The target is a DUF4431 domain-containing protein from Acinetobacter. The site in question combines strands, loops and a short stretch of helix, with aromatic side chains lying among polar and acidic ones.

Target sequence: MINLKINALFFFIVANTIFLSQTYASDNFTILTGHILNKKSIDEQNKIHPYDVVLLPTARDFYLKEEGEEYKKIKEIQLNYLDVKYKIEYNKPAQITCKGLYSADSMFHYTNLICVVGKINYIKR

The starting design is a helical minibinder of 64 residues: QLKPFDYEKFMQLMHTYRAMIRRELRKELSEYKGEARERLIDALAAERLAVIAKDYIEKWRASQ

Its first helix runs from the target's His49 and Phe108, past Asn80, Leu82 and Tyr102, to Glu66 and Glu67, with Asp105 alongside. All structures here are predicted, and each effect comes from comparing modelled interfaces, with nothing measured. Every mutant is made from the best design so far, called the working design, and judged against it.

The first mutant has leucine in place of Met20 and tyrosine in place of Arg26. Predicted affinity is far lower. Met20 lies against the target's Tyr24, Leu82, Tyr102 and Val116, while Arg26 only grazes Glu66 and Glu67. Branched leucine may fit that hydrophobic patch less well than flexible methionine, but the mutant cannot be placed reliably, and either change could be responsible.

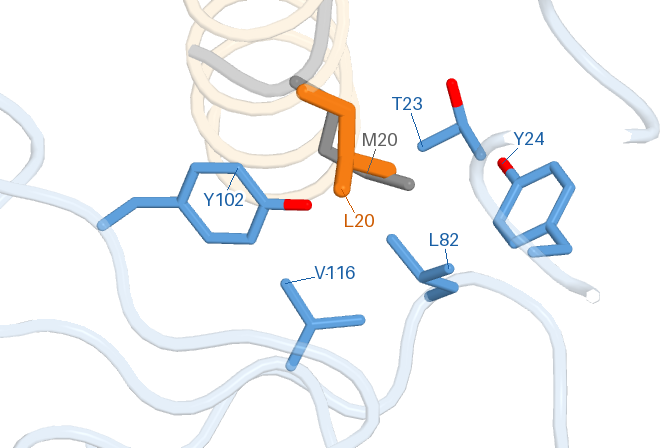
Leucine (orange) in place of Met20 (gray), overlaid on the earlier pose, with target residues including Leu82, Tyr102 and Val116 in blue. Throughout, dashed lines are the polar contacts of just the one model drawn; only those that persist from model to model count as bonds in the text.

Glutamate in place of Tyr7, together with threonine in place of Phe10, is predicted to stabilize the complex. Tyr7 only brushes the target's Phe108, and neither Phe10 nor the two new residues hold a steady contact. The binder shifts, however, and its Thr16 gains a hydrogen bond to the target's His109, so the benefit may be indirect. Both changes enter the working design.

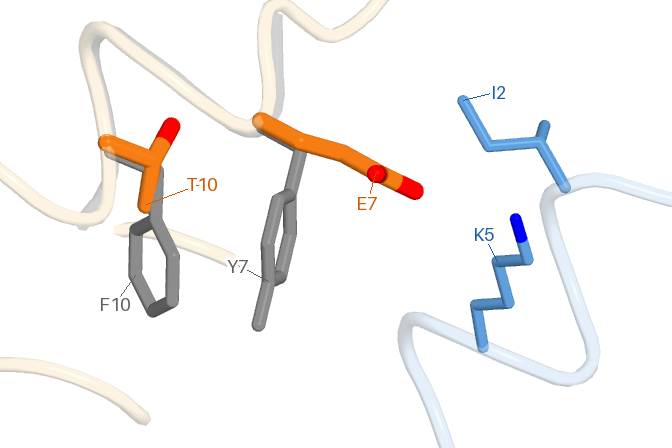
Glutamate in place of Tyr7 and threonine in place of Phe10, with the target's Ile2 and Lys5.

With methionine in place of Arg22 and valine in place of Ile57, the binder is much less likely to bind, by the model. Arg22 forms a salt bridge with the target's Asp105, whereas Ile57, on the second helix, has no lasting contact. No dependable pose emerges. Losing the charge pair is a plausible cause, though the valine may contribute.

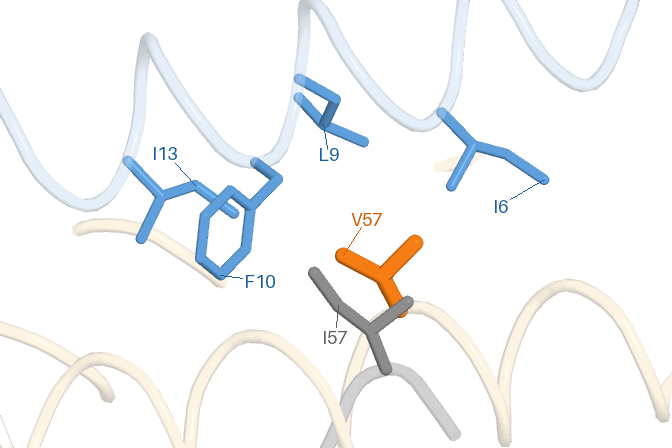
Valine in place of Ile57, with the target's Ile6, Leu9, Phe10 and Ile13.

Tryptophan in place of Gln12 is predicted to be very harmful. Gln12 hydrogen-bonds to the backbone of the target's Pro50, uses its own backbone to bond with Asn80, and rests against Tyr110. With tryptophan, the model cannot settle on a placement. The large rigid ring probably cannot reproduce glutamine's polar contact in the space available.

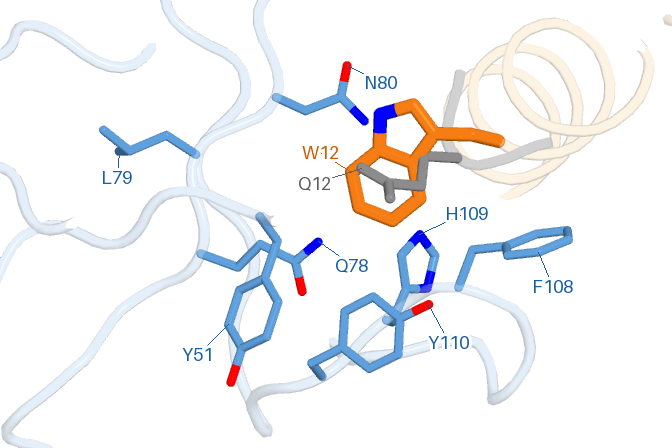
Tryptophan in place of Gln12, with target residues including Tyr51, Asn80, Phe108 and Tyr110.

Next come serine in place of Arg23 and phenylalanine in place of Ala53, a pair predicted to destabilize the complex greatly. Arg23 does several jobs on the target: it lies along Glu66 and Tyr102, forms a salt bridge with Glu67 and hydrogen-bonds to the backbone of Leu101. Ala53 has no steady partner there. Serine lacks both arginine's reach and its charge, which could explain why the pose becomes uncertain, although the new ring might also interfere.

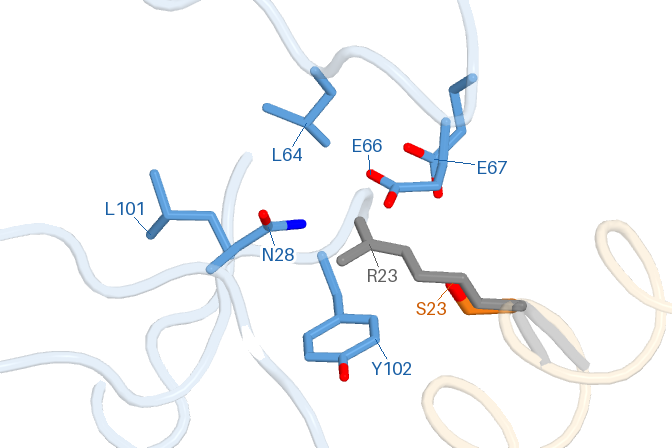
Serine in place of Arg23, overlaid on the earlier pose, with the target's Glu66, Glu67, Leu101 and Tyr102.

Glutamine in place of Glu28 gives a far lower predicted affinity. Glu28 makes no consistent contact with the target in the working design, and the mutant yields no trustworthy pose. The change removes a negative charge while keeping nearly the same shape, but the contacts do not explain the result.

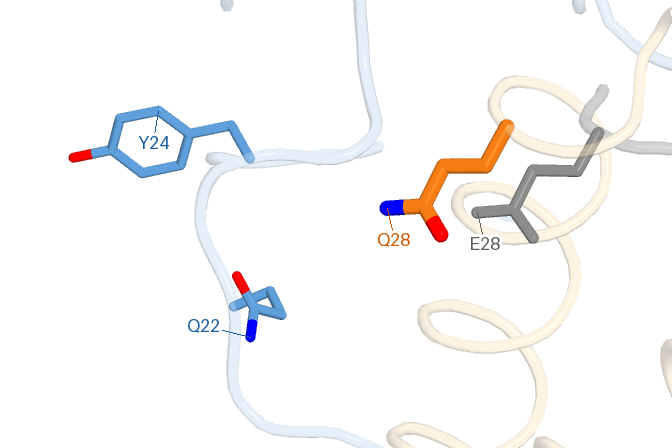
Glutamine in place of Glu28, with the target's Gln22 and Tyr24.

Glycine in place of Met11 and tyrosine in place of His15 are together predicted to be helpful. Glycine gives up most of methionine's contact with the target's Phe108. Tyrosine loses histidine's hydrogen bond to Ser106, but stays against Ser106 and Phe108 and also reaches the target's Ile13. The binder moves, bringing its Gln12 against Phe108. A larger ring one turn from a smaller residue may let the helix seat better, though neither change can be credited alone. Both are carried forward.

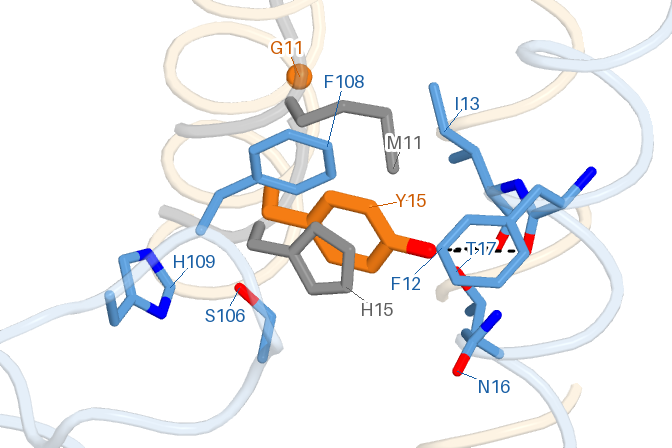
Glycine in place of Met11 and tyrosine in place of His15, with target residues including Ile13, Ser106 and Phe108.

Valine in place of Glu8 makes the design more likely to bind, by the model. Glutamate hydrogen-bonds to the target's His49 and Tyr110 and touches His49 and Phe108; valine sits against Lys47 and His49. As the pose adjusts, the binder's Gln12 meets Tyr110 and hydrogen-bonds to it, and Arg23 draws against Glu67. Glutamate's bonds may not have repaid the cost of partly burying a charge. Valine joins the working design.

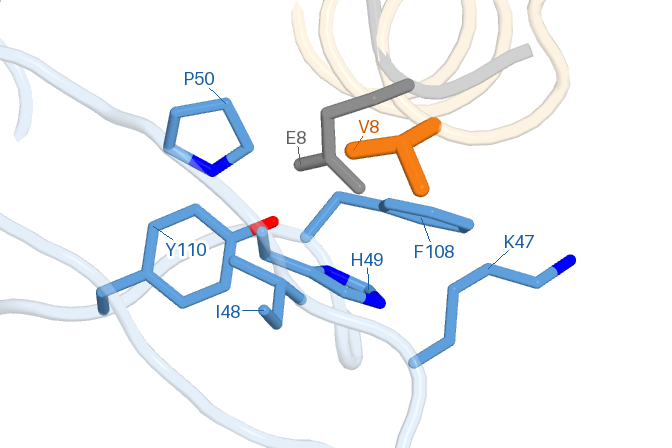
Valine in place of Glu8, with the target's Lys47, His49, Phe108 and Tyr110.

Another mutant puts methionine in place of Gly11 and phenylalanine in place of Ala19. Predicted affinity drops sharply. Methionine reaches the target's Phe12, Ile13, Asn16 and Phe108, and phenylalanine adds Ala25, Gly100 and Val116 to alanine's contact with Tyr102. Yet the binder is displaced: Thr16 loses its bond to His109, Met20 leaves Tyr102, and Arg22 parts from Asp105. The added bulk seems to buy new contacts at the expense of more useful ones.

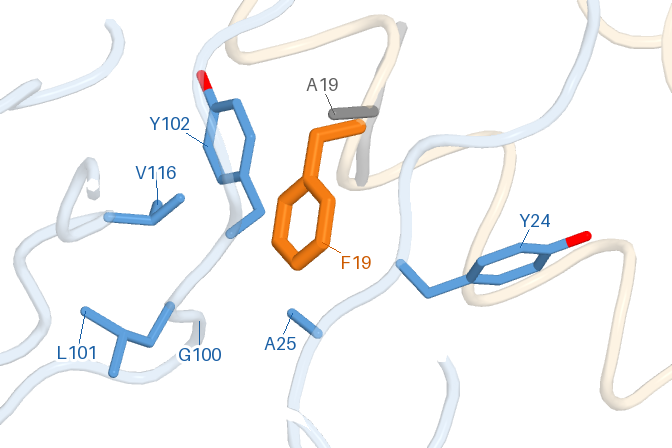
Phenylalanine in place of Ala19, with the target's Ala25, Gly100, Tyr102 and Val116.

Isoleucine in place of Arg22 is predicted to destabilize the complex. The salt bridge to the target's Asp105 disappears, and isoleucine finds no steady partner. The binder's Arg23 and Arg26 also lose their close fit against Glu67. Because this change comes alone, it is direct evidence that the model prefers arginine here, probably for its charge and reach.

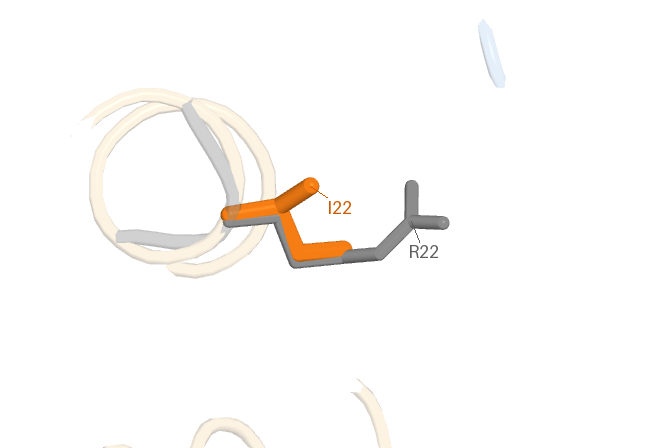
Isoleucine in place of Arg22, with no target residue near enough to be drawn.

Tryptophan in place of Tyr15, combined with serine in place of Thr16, is predicted to be very harmful. Tryptophan keeps tyrosine's contacts with the target's Ser106 and Phe108. Serine keeps threonine's hydrogen bond to Asn80 but loses the one to His109. In the shifted pose, the binder's Arg23 and Lys27 form salt bridges with Glu66, while Arg23 and Arg26 ease away from Glu67. Threonine's methyl group may help aim its hydroxyl, or the larger ring may nudge the helix.

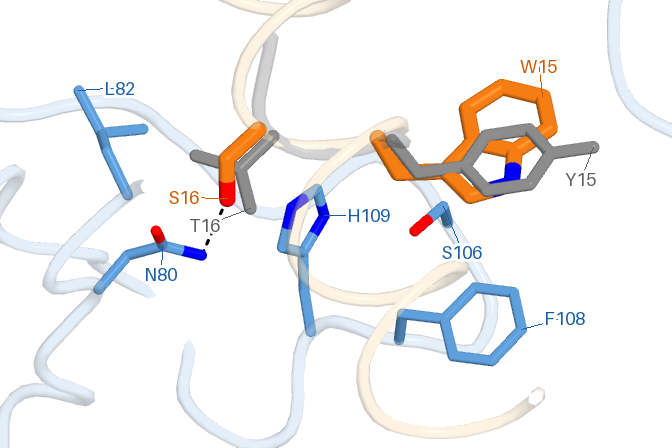
Tryptophan in place of Tyr15 and serine in place of Thr16, with the target's Asn80, Ser106, Phe108 and His109.

With leucine in place of Thr16 and alanine in place of Lys27, predicted affinity is much lower. Leucine has no hydroxyl to offer the target's Asn80 and His109, and alanine is probably too short to keep lysine's contact with Glu66. Either loss could matter, and the modelled arrangement is too uncertain to show what replaces those contacts.

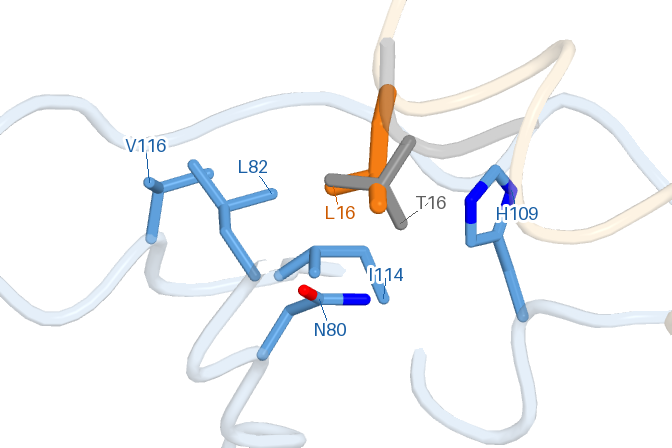
Leucine in place of Thr16, overlaid on the earlier pose, with the target's Asn80, Leu82 and His109.

Valine in place of Arg18 and methionine in place of Lys27 are predicted to destabilize the complex severely. Valine gives up the salt bridge to the target's Asp105, and methionine only skims Glu66, where lysine made firm contact. The binder shifts, its Arg22 also loses Asp105, and Arg23 and Arg26 fit less closely against Glu67. Removing two positive charges likely suits this acidic surface poorly.

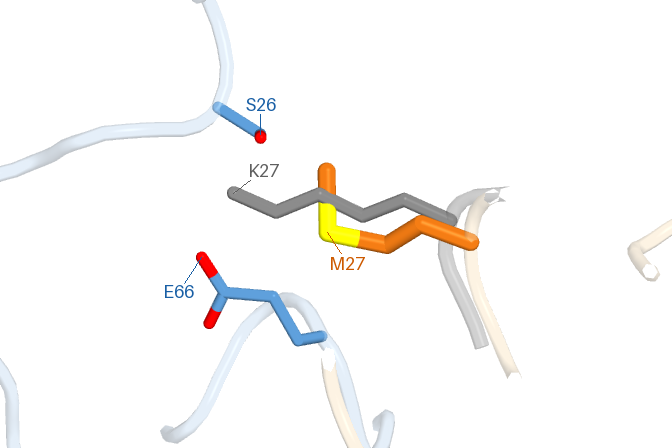
Methionine in place of Lys27, with the target's Ser26 and Glu66.

Phenylalanine in place of Met20 leaves the design far less likely to bind, by the model. Methionine nestles among the target's Leu82, Tyr102 and Val116, and the mutant has no convincing placement. Both side chains are hydrophobic, so this patch appears to select for shape, favoring a chain that can bend over a rigid ring.

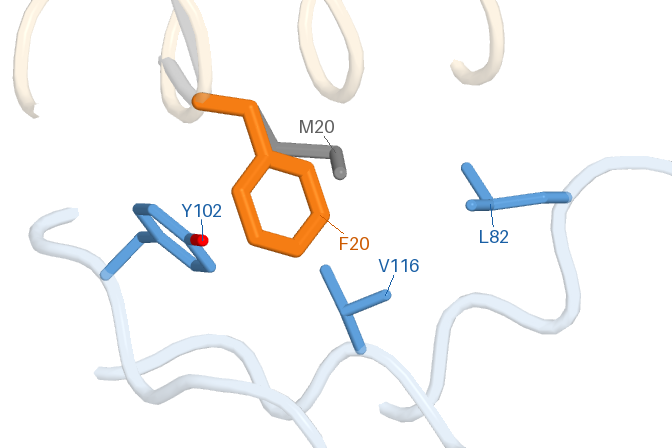
Phenylalanine in place of Met20, overlaid on the earlier pose, with the target's Leu82, Tyr102 and Val116.

Pairing phenylalanine in place of Met20 with methionine in place of Gly11 is predicted to be strongly harmful. This time there is a pose to inspect. The ring keeps the partners of Met20 and adds the target's Phe19, while Met11 leans on Phe108. But the binder moves, breaking the bond from its Thr16 to His109 and loosening Arg23 and Arg26 at Glu67. The extra bulk apparently fits only at a cost elsewhere along the helix.

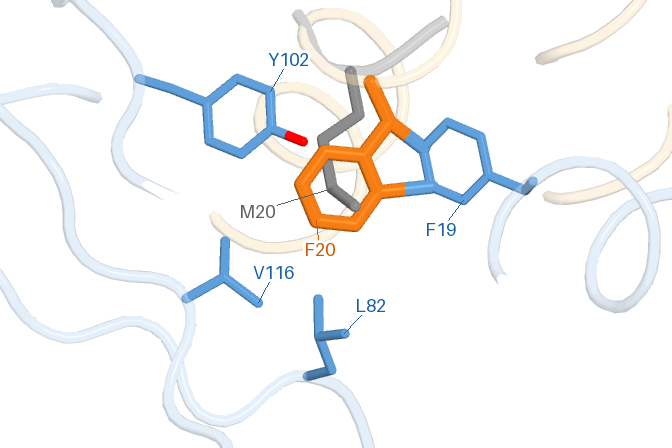
Phenylalanine in place of Met20 in the mutant's pose, with the target's Phe19, Leu82, Tyr102 and Val116.

Glutamine in place of Glu7 and asparagine in place of Lys27 lower predicted affinity by a wide margin. Glu7, which had no steady partner when introduced, forms a salt bridge with the target's Lys47 in the working design, and glutamine loses it. Asparagine hydrogen-bonds to Glu66, and the binder's Arg23 gains a salt bridge there. Meanwhile Gln12 loses its backbone bond to Asn80, and Arg23 and Arg26 sit less snugly at Glu67. Either lost charge could drive the shift.

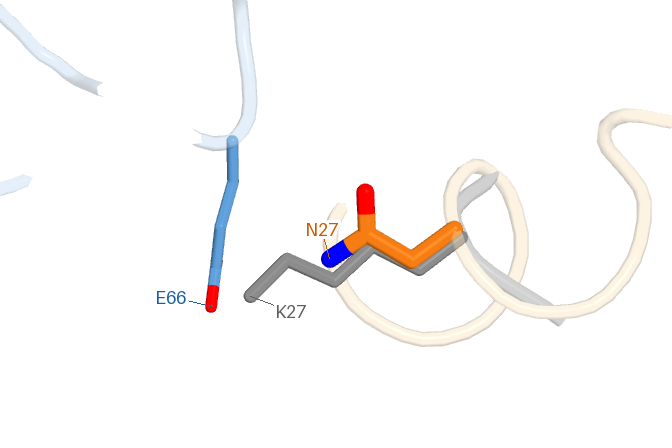
Asparagine in place of Lys27, with the target's Glu66.

A mutant with methionine in place of Thr16 and asparagine in place of Lys27 is much less likely to bind, by the model. Methionine cannot reproduce threonine's hydrogen bonds to the target's Asn80 and His109, and no reliable pose is found. The asparagine beside Glu66 was also part of the previous mutant, however, so the blame cannot be assigned to position 16 alone.

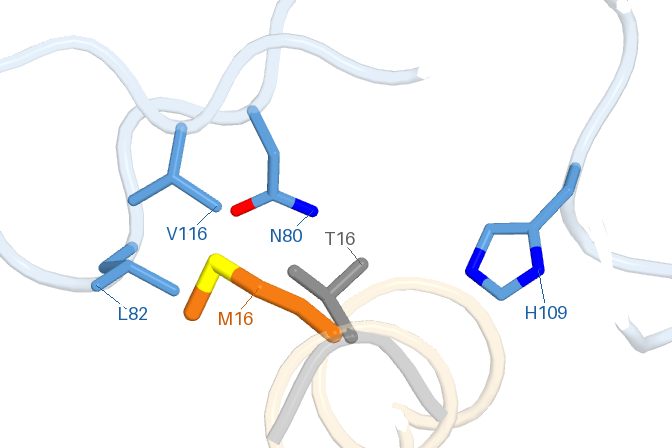
Methionine in place of Thr16, overlaid on the earlier pose, with the target's Asn80, Leu82, His109 and Val116.

Glutamate in place of Val8, along with asparagine in place of Thr16, is predicted to destabilize the complex greatly. The first change undoes an earlier gain beside the target's Lys47 and His49. The second keeps a polar group for Asn80 and His109, but perhaps with unsuitable geometry. The binder's position becomes too doubtful to separate the two effects.

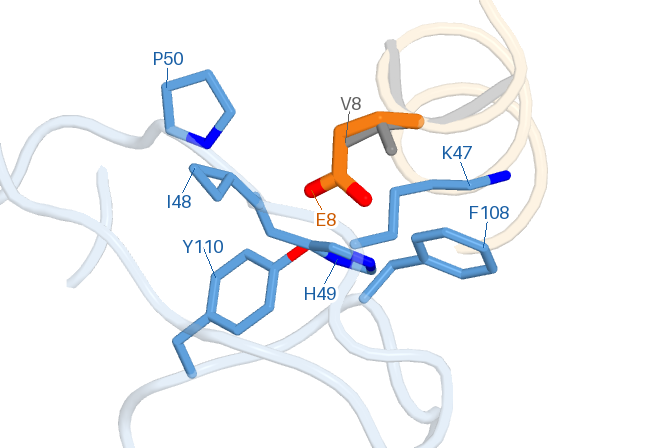
Glutamate in place of Val8, overlaid on the earlier pose, with the target's Lys47, His49, Phe108 and Tyr110.

With leucine in place of Gly11 and glutamate in place of Arg23, predicted affinity falls steeply. Leucine adds bulk where glycine scarcely meets the target's Phe108. Glutamate reverses the charge that paired with Glu67 and would be expected to repel both that residue and Glu66. Both explanations are inferences, as the model offers no firm pose.

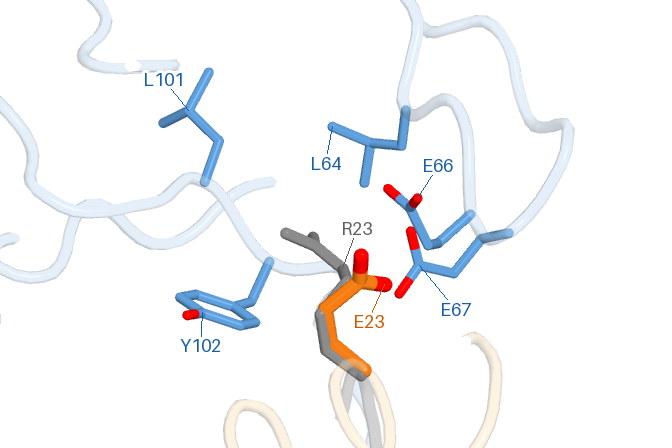
Glutamate in place of Arg23, overlaid on the earlier pose, with the target's Glu66, Glu67, Leu101 and Tyr102.

The best design overall has glutamate in place of Tyr7, valine in place of Glu8, threonine in place of Phe10, glycine in place of Met11 and tyrosine in place of His15. Its predicted affinity is far higher than that of the starting design, and its interface is modelled with confidence.

Final sequence: QLKPFDEVKTGQLMYTYRAMIRRELRKELSEYKGEARERLIDALAAERLAVIAKDYIEKWRASQ

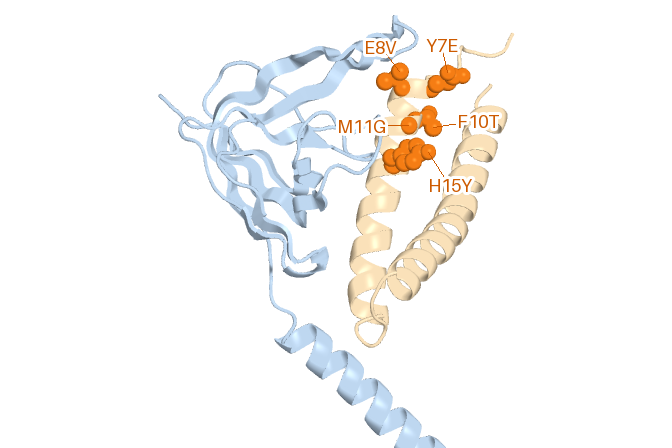
The whole final complex, with the target in pale blue, the binder in pale orange and side chains that differ from the start as orange spheres.

Against this target, the predictions favor one long helix whose chemistry changes along its length. Near its beginning they favor valine over glutamate at position 8, beside the target's Lys47 and His49, with Glu7 available to pair with the lysine. Around the target's Phe108, they prefer glycine at 11 combined with tyrosine at 15.

In the middle, the model favors modest polar side chains: Gln12 for the target's Pro50 backbone and Tyr110, and Thr16 for Asn80 and His109, although threonine was only ever replaced alongside another change. Small Ala19 meets the target's Tyr102, and flexible Met20 fits among Leu82, Tyr102 and Val116. The acidic patches call for long, positive side chains, with Arg18 and Arg22 at the target's Asp105, and Arg23, Arg26 and Lys27 around Glu66 and Glu67.

The predictions argue against removing or reversing those charges, and against large rings at positions 12 and 20, and probably 19. They also favor keeping Glu28, for reasons the contacts do not reveal. Extra bulk deserves particular caution, since a side chain can touch more of this target while the helix as a whole loses the hydrogen bonds and salt bridges that appear to hold it in place.